# A nanobody against the SH3 domain-binding glutamic acid-rich-like protein

A lysine on one of the target's helices offered two kinds of contact at once: a charged tip for polar partners and a long aliphatic stem to pack against. The target was a metazoan SH3 domain-binding glutamic acid-rich-like protein, and the binder a 113-residue nanobody.

Target sequence: MSGKIVLYFSSASGNQEIKKQQIKIQQVLDGKKIPYTILDISSDADLRTKMRELMDDEKALPPQIFNGDQYCGNFQRFEEAIEEETLEQFLKLE

Starting nanobody: QVQLQESGGGLVQPGGSLRLSCAASGTNIGSIFVGWYRQAPGKERELVASIFADGSTYYAESVEGRFTISRDNVKNTLYLQMNSLKPEDTAMYYCRDMQTQSWGQGTQVTVSS

This is the structural model for those sequences.
Amino acid sequence: MSGKIVLYFSSASGNQEIKKQQIKIQQVLDGKKIPYTILDISSDADLRTKMRELMDDEKALPPQIFNGDQYCGNFQRFEEAIEEETLEQFLKLE
Amino acid sequence: QVQLQESGGGLVQPGGSLRLSCAASGTNIGSIFVGWYRQAPGKERELVASIFADGSTYYAESVEGRFTISRDNVKNTLYLQMNSLKPEDTAMYYCRDMQTQSWGQGTQVTVSS
């Protein structure tokens, strides 16, 4: 589904840094009024498998950001895009 | 379809307390990622507090130590206990299912002498 931002996330991660990263992504997308969908991999193992297949990375962990099925990047790449003021390019919205 | 209804707002003096409630239907409050937002006049909505499905919590730095998020799974209700209220806490407060991105209608909190 091209043009729809998707955040793969975990609601049950034992890693508090992952939870903070997920919140930061949501806060930025909300503040910029960018619509998105959340897919929680902790509640559905098929979602984790799909995320990893789309990235071609069997070890990938959330958060991961997509535009439809196109991988945009992880939290580090997201933060870099904010700092560089290139978020729309990062999200493939331009 | 998730429906959220906030209540408990009002006028309170600085230093006072309020407890907000958010009654949920169409979902189980104990199994979702849910939180409280606020919007002050002329500002964007900001996250105040949230609770993950596993029960862990997040607080904005501006409210940490003063506000407590909790839930009652029997009543299917999310709460925000707000203590030591300040004029800068004046805002419309919203409950949000953060996964489906459903919003409540809001409840006004006004902190003024």

All structures here were predicted, and every binding outcome was computed from them rather than measured. Numbering runs sequentially along each chain, with no antibody scheme applied.

That lysine, Lys19, shared its helix with Ile23, Gln26 and Asp30, near the target's strand residue Phe9. Each mutant carried one nanobody swap and was compared with the current lead, initially the starting design.

## 1. p.Tyr58Arg

The p.Tyr58Arg mutant was predicted to bind far more weakly than the current lead. Tyr58, in CDR2, had packed against the target's Ile23; with arginine, the complex could not be modelled reliably. A positive charge was probably unwelcome on this lysine-bearing helix.

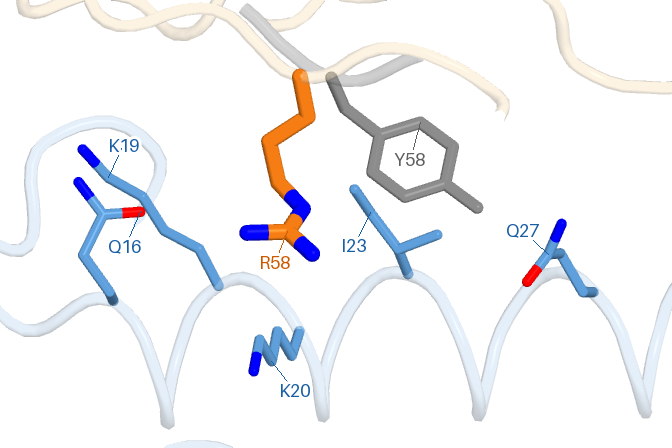
Position 58 in p.Tyr58Arg, with the old side chain gray, the new one orange, and target residues including Lys19, Lys20 and Ile23 blue. The close-ups each come from a single predicted structure, whose polar contacts are dashed; a bond that most other predictions lack is treated as absent in the text.

## 2. p.Phe52Gln

For p.Phe52Gln, the computed binding outlook was strongly negative. Phe52, in CDR2, had rested against the target's Ser11, Lys19 and Ile23. Glutamine yielded no trustworthy complex, perhaps because a flexible amide could not replace the ring's flat surface.

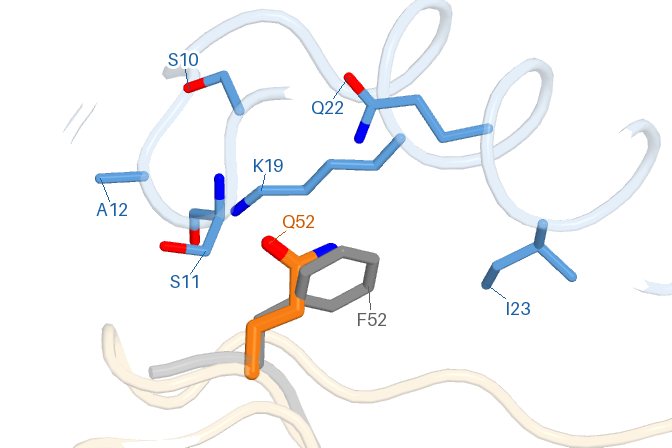
The p.Phe52Gln mutant, laid onto the earlier design's pose, near target Ser11, Lys19 and Ile23.

## 3. p.Phe33Asn

The p.Phe33Asn swap was classed as sharply lowering predicted affinity. Phe33, in CDR1, had covered the target's Phe9 and Ile23, and asparagine left the binding mode uncertain. A small polar group presumably suited that hydrophobic patch poorly.

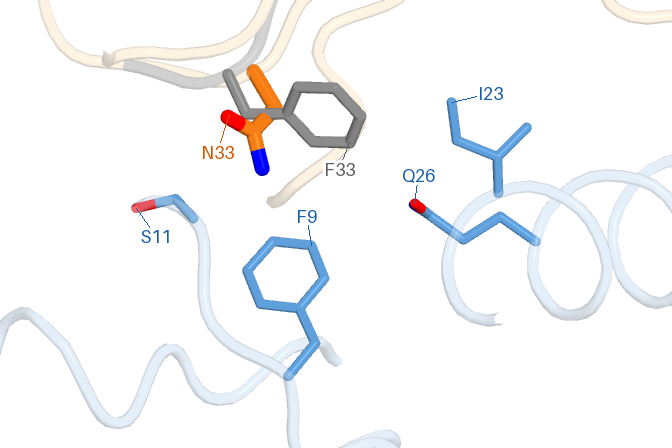
The p.Phe33Asn swap beside target Phe9 and Ile23.

## 4. p.Arg96Phe

With p.Arg96Phe, the direction of predicted binding was steeply downward. Arg96, in CDR3, had formed a salt bridge with the target's Asp30. Phenylalanine had no charge to offer the carboxylate, and no convincing arrangement emerged.

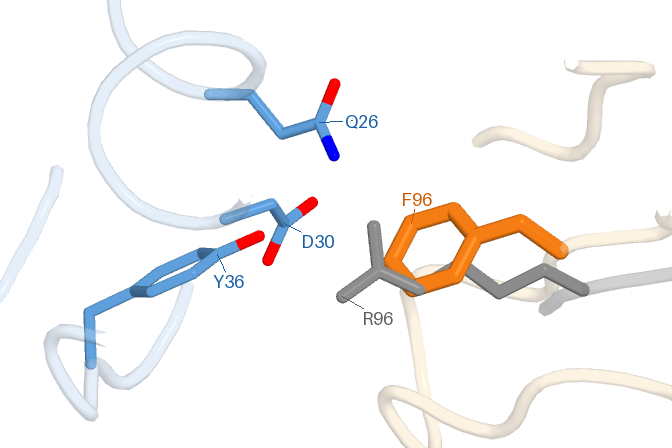
The p.Arg96Phe swap with target Gln26, Asp30 and Tyr36.

## 5. p.Arg96Ser

Modelled binding after p.Arg96Ser fell far below the current lead's, and the nanobody could not be placed with confidence. Serine was polar, but probably too short to reach the target's Asp30 as arginine had.

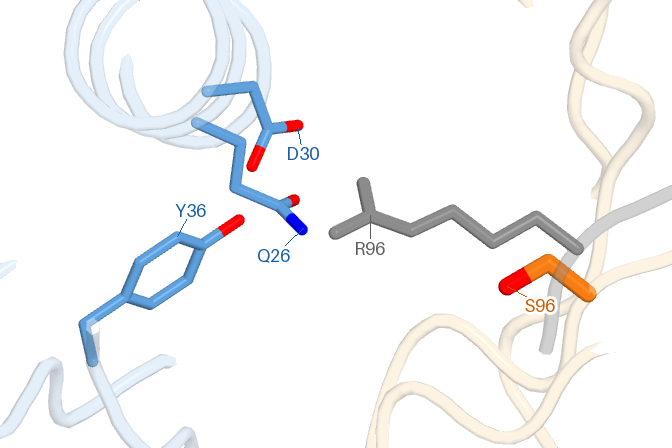
Target Gln26, Asp30 and Tyr36 around p.Arg96Ser.

## 6. p.Arg96Tyr

The p.Arg96Tyr mutant was expected to bind much more weakly, and its docking was again unresolved. Tyrosine offered both length and a hydrogen-bond donor, so the three swaps together suggested that the target's Asp30 needed a positive partner.

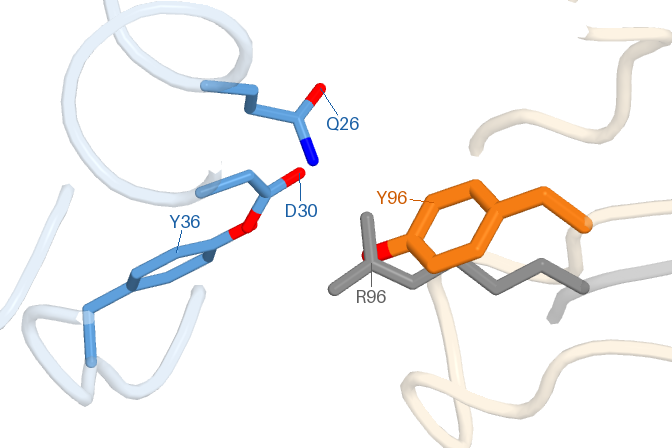
Position 96 in p.Arg96Tyr, near target Asp30 and Tyr36.

## 7. p.Asp54His

The predicted outlook for p.Asp54His was much poorer binding. Asp54, in CDR2, had touched the target's Ala12 and made a salt bridge to Lys19. Histidine removed the negative charge and added bulk, either of which might explain why no dependable complex appeared.

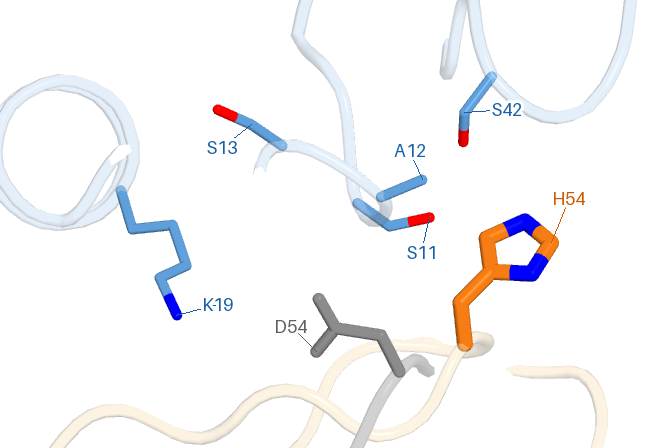
The p.Asp54His swap with target Ser11, Ala12 and Lys19.

## 8. p.Gln101Ile

The p.Gln101Ile swap registered as a large loss of computed affinity. Gln101, in CDR3, had lain against the target's loop residue Tyr36 and hydrogen-bonded to its backbone. Isoleucine's side chain could not form that bond, but the model was too uncertain to establish a cause.

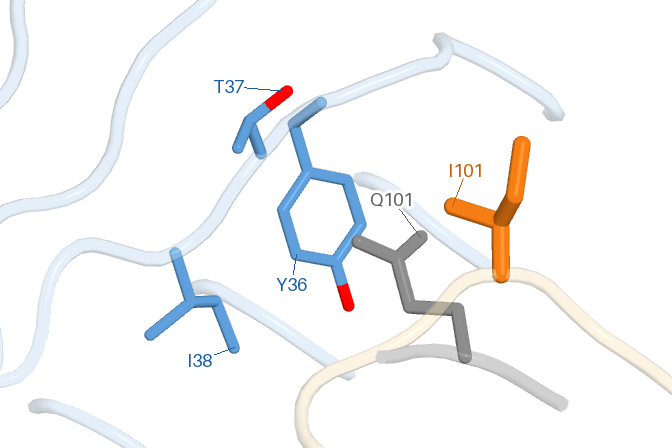
The p.Gln101Ile swap beside target Tyr36, Thr37 and Ile38.

## 9. p.Phe52Tyr

With p.Phe52Tyr, predicted binding went steeply upward. The ring kept its contacts with the target's Ser11, Lys19 and Ile23, reached Phe9, and gained hydrogen bonds to Gln22 and the Lys19 backbone. The nanobody's Ser56 also packed against Lys19. The added hydroxyl apparently anchored a ring that already fitted, and this mutant became the current lead.

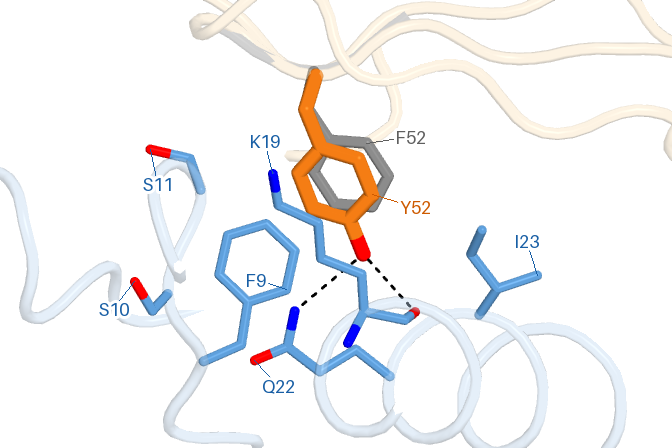
The p.Phe52Tyr swap among target Phe9, Ser11, Lys19, Gln22 and Ile23.

## 10. p.Gln101Leu

Modelled binding after p.Gln101Leu moved neither up nor down appreciably. Leucine still packed on the target's Tyr36 but lost the backbone hydrogen bond, and the nanobody's Tyr52 lost touch with Phe9. New hydrogen bonds, from nanobody Tyr37 to target Asp30 and nanobody Gln99 to target Asp40, may have compensated.

The bond to Tyr36 was thus dispensable here. Isoleucine may have differed through its branching near the backbone, though it was tried before Tyr52 was present. The current lead kept Gln101.

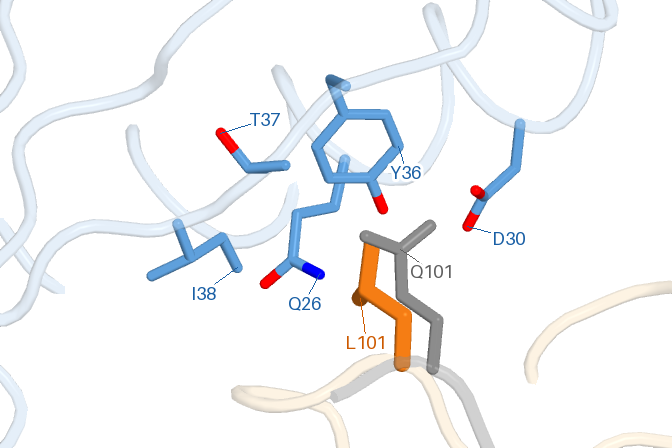
The p.Gln101Leu swap near target Asp30 and Tyr36.

## 11. p.Asp54Asn

The p.Asp54Asn mutant was predicted to bind far more weakly, with no credible placement on the target. Asparagine nearly matched aspartate's shape but lacked its charge, pointing to the salt bridge with the target's Lys19 as important.

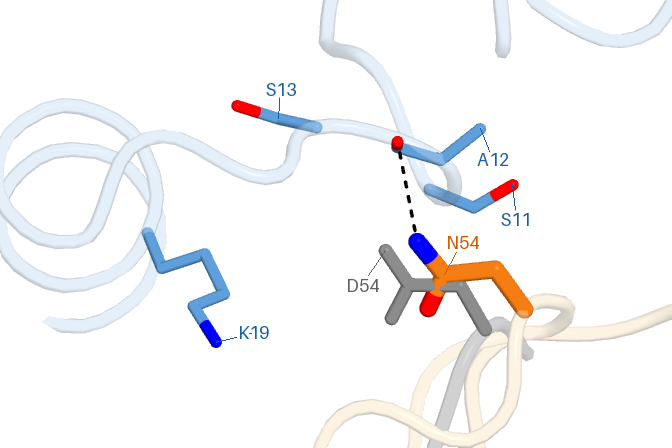
Target Ala12 and Lys19 beside p.Asp54Asn.

## 12. p.Phe33Trp

For p.Phe33Trp, the computed binding outlook was negative. Tryptophan retained the target's Phe9 and Ile23 and extended to Gln26 and Ile38. The extra contact did not help, possibly because the larger ring crowded the interface.

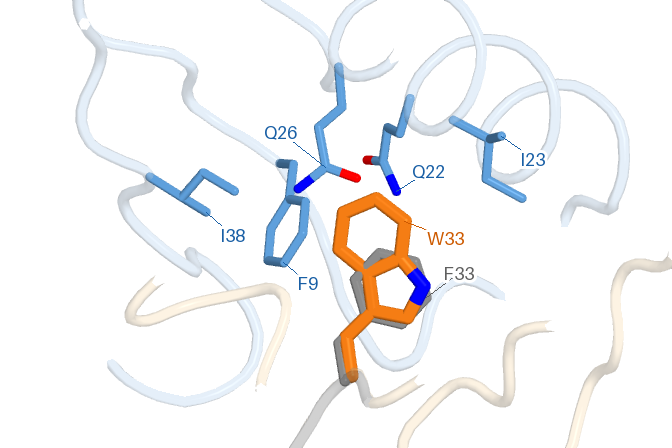
The p.Phe33Trp swap among target Phe9, Ile23, Gln26 and Ile38.

## 13. p.Asp54Glu

The p.Asp54Glu swap was classed as greatly lowering predicted affinity. Glutamate kept the salt bridge to the target's Lys19 and packed on both Ala12 and Lys19, while the nanobody's Tyr52 slipped off Phe9. These contacts hardly explained so large a drop; the position seemed to need aspartate's short reach as well as its charge.

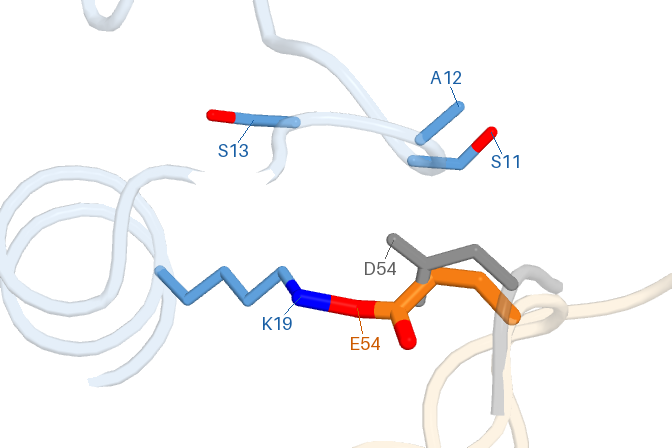
Position 54 in p.Asp54Glu, with target Ala12 and Lys19.

## 14. p.Gln101Gly

With p.Gln101Gly, the trend in predicted binding was sharply downward, and the complex was poorly defined. Glycine left no side chain to rest on the target's Tyr36, as glutamine and leucine both had, and may also have loosened CDR3.

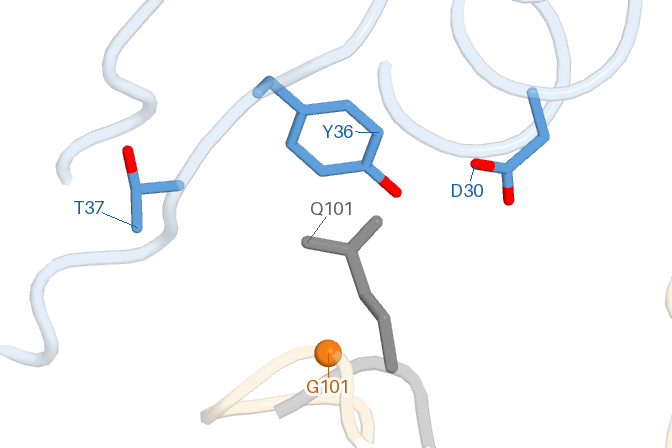
The p.Gln101Gly swap near target Tyr36 and Thr37.

## 15. p.Tyr52Leu

Modelled binding after p.Tyr52Leu dropped far below the current lead's, without a reliable binding mode. Leucine lacked both the ring and the hydroxyl that had engaged the target's Lys19 and Gln22. Taken with glutamine's result, this suggested that the position needed an aromatic.

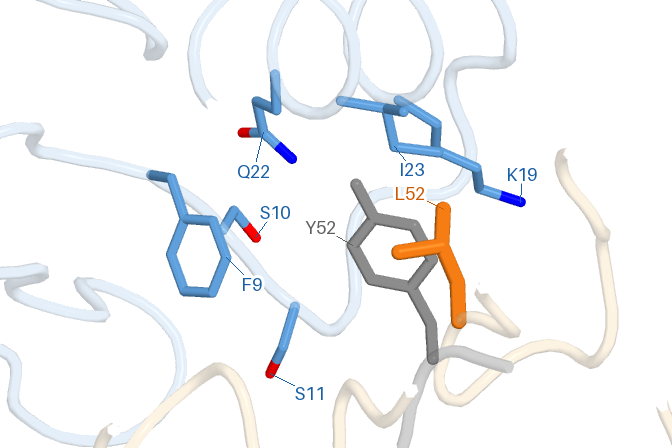
The p.Tyr52Leu swap among target Ser11, Lys19, Gln22 and Ile23.

## 16. p.Phe33Leu

The p.Phe33Leu mutant was expected to bind more strongly than the current lead. Leucine stayed on the target's Phe9 but gave up Ile23, and the nanobody's Gln99 gained a hydrogen bond to Asp40. That bond had also appeared with p.Gln101Leu, without net benefit, so a compact hydrophobe may simply have seated better. The swap joined Tyr52 in the current lead.

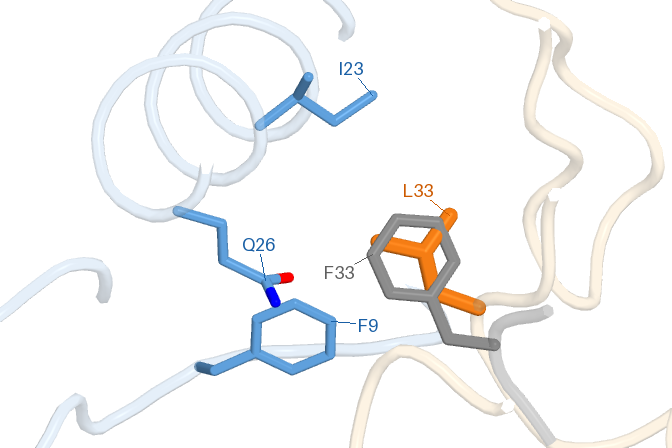
The p.Phe33Leu swap with target Phe9, Ile23 and Gln26.

## 17. p.Tyr58His

The predicted binding outlook for p.Tyr58His was neutral. Histidine packed against the target's Ile23 as tyrosine had, suggesting that a smaller, largely uncharged ring sufficed where arginine had not. The current lead kept Tyr58.

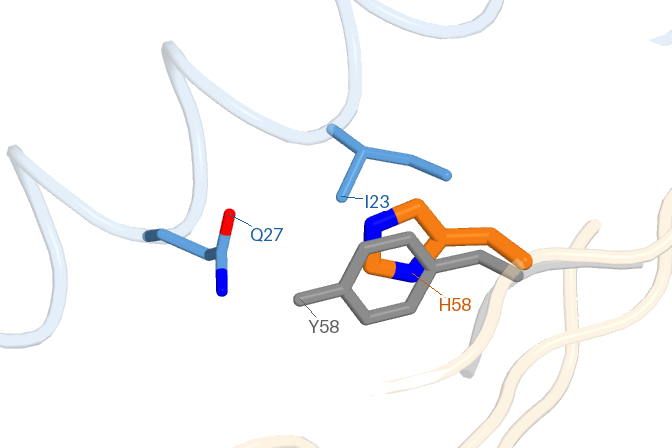
The p.Tyr58His swap beside target Ile23 and Gln27.

## 18. p.Ala53Pro

The p.Ala53Pro swap came out as enhancing predicted affinity. Ala53, in CDR2, had only grazed the target's loop residue Ser11, whereas proline packed against it. Proline may also have stiffened the backbone between the nanobody's Tyr52 and Asp54. This swap was carried forward.

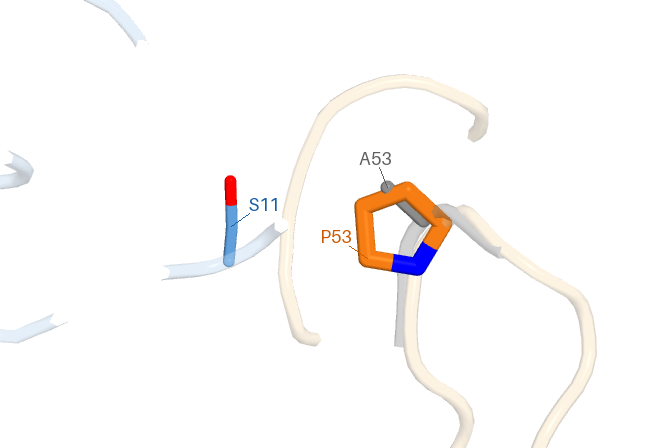
The p.Ala53Pro swap next to target Ser11.

## The final design and the target's preferences

The best design combined p.Phe33Leu, p.Phe52Tyr and p.Ala53Pro. It was predicted to bind far better than the start, with a confidently modelled interface.

Final nanobody: QVQLQESGGGLVQPGGSLRLSCAASGTNIGSILVGWYRQAPGKERELVASIYPDGSTYYAESVEGRFTISRDNVKNTLYLQMNSLKPEDTAMYYCRDMQTQSWGQGTQVTVSS

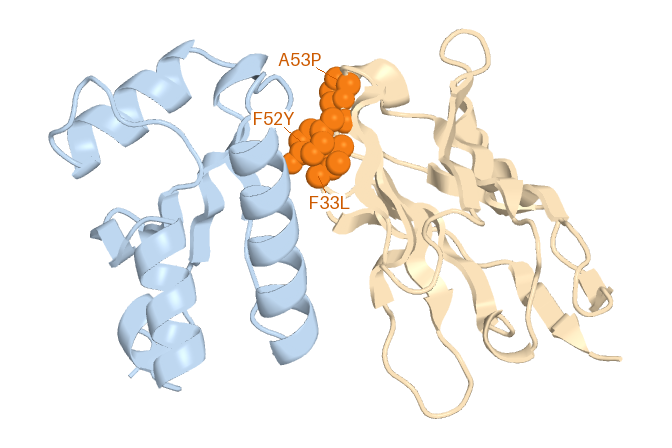
The whole final complex, with the target pale blue, the nanobody pale orange and side chains that differ from the start as orange spheres.

The predictions favored a CDR2 built around the target's Lys19: tyrosine at 52 to pack and hydrogen-bond against the helix, proline at 53 against Ser11, and aspartate at 54 for the salt bridge. Position 58 suited a ring over Ile23; in the final model, Tyr58 also lay along the target's Lys19 and Lys20 and hydrogen-bonded to Gln16.

Elsewhere, they favored a compact hydrophobe at 33 against the target's Phe9, arginine at 96 opposite Asp30, and glutamine or leucine at 101 on Tyr36. The framework contacts, nanobody Glu44 with target Lys33 and nanobody Leu47 with target Gln27, went untested.

The predictions argued against a nonaromatic residue at 52, neutralizing or lengthening Asp54, removing the charge at 96, arginine at 58, asparagine or tryptophan at 33, and glycine or isoleucine at 101. On this surface, they favored close fit and well-placed charges over added bulk.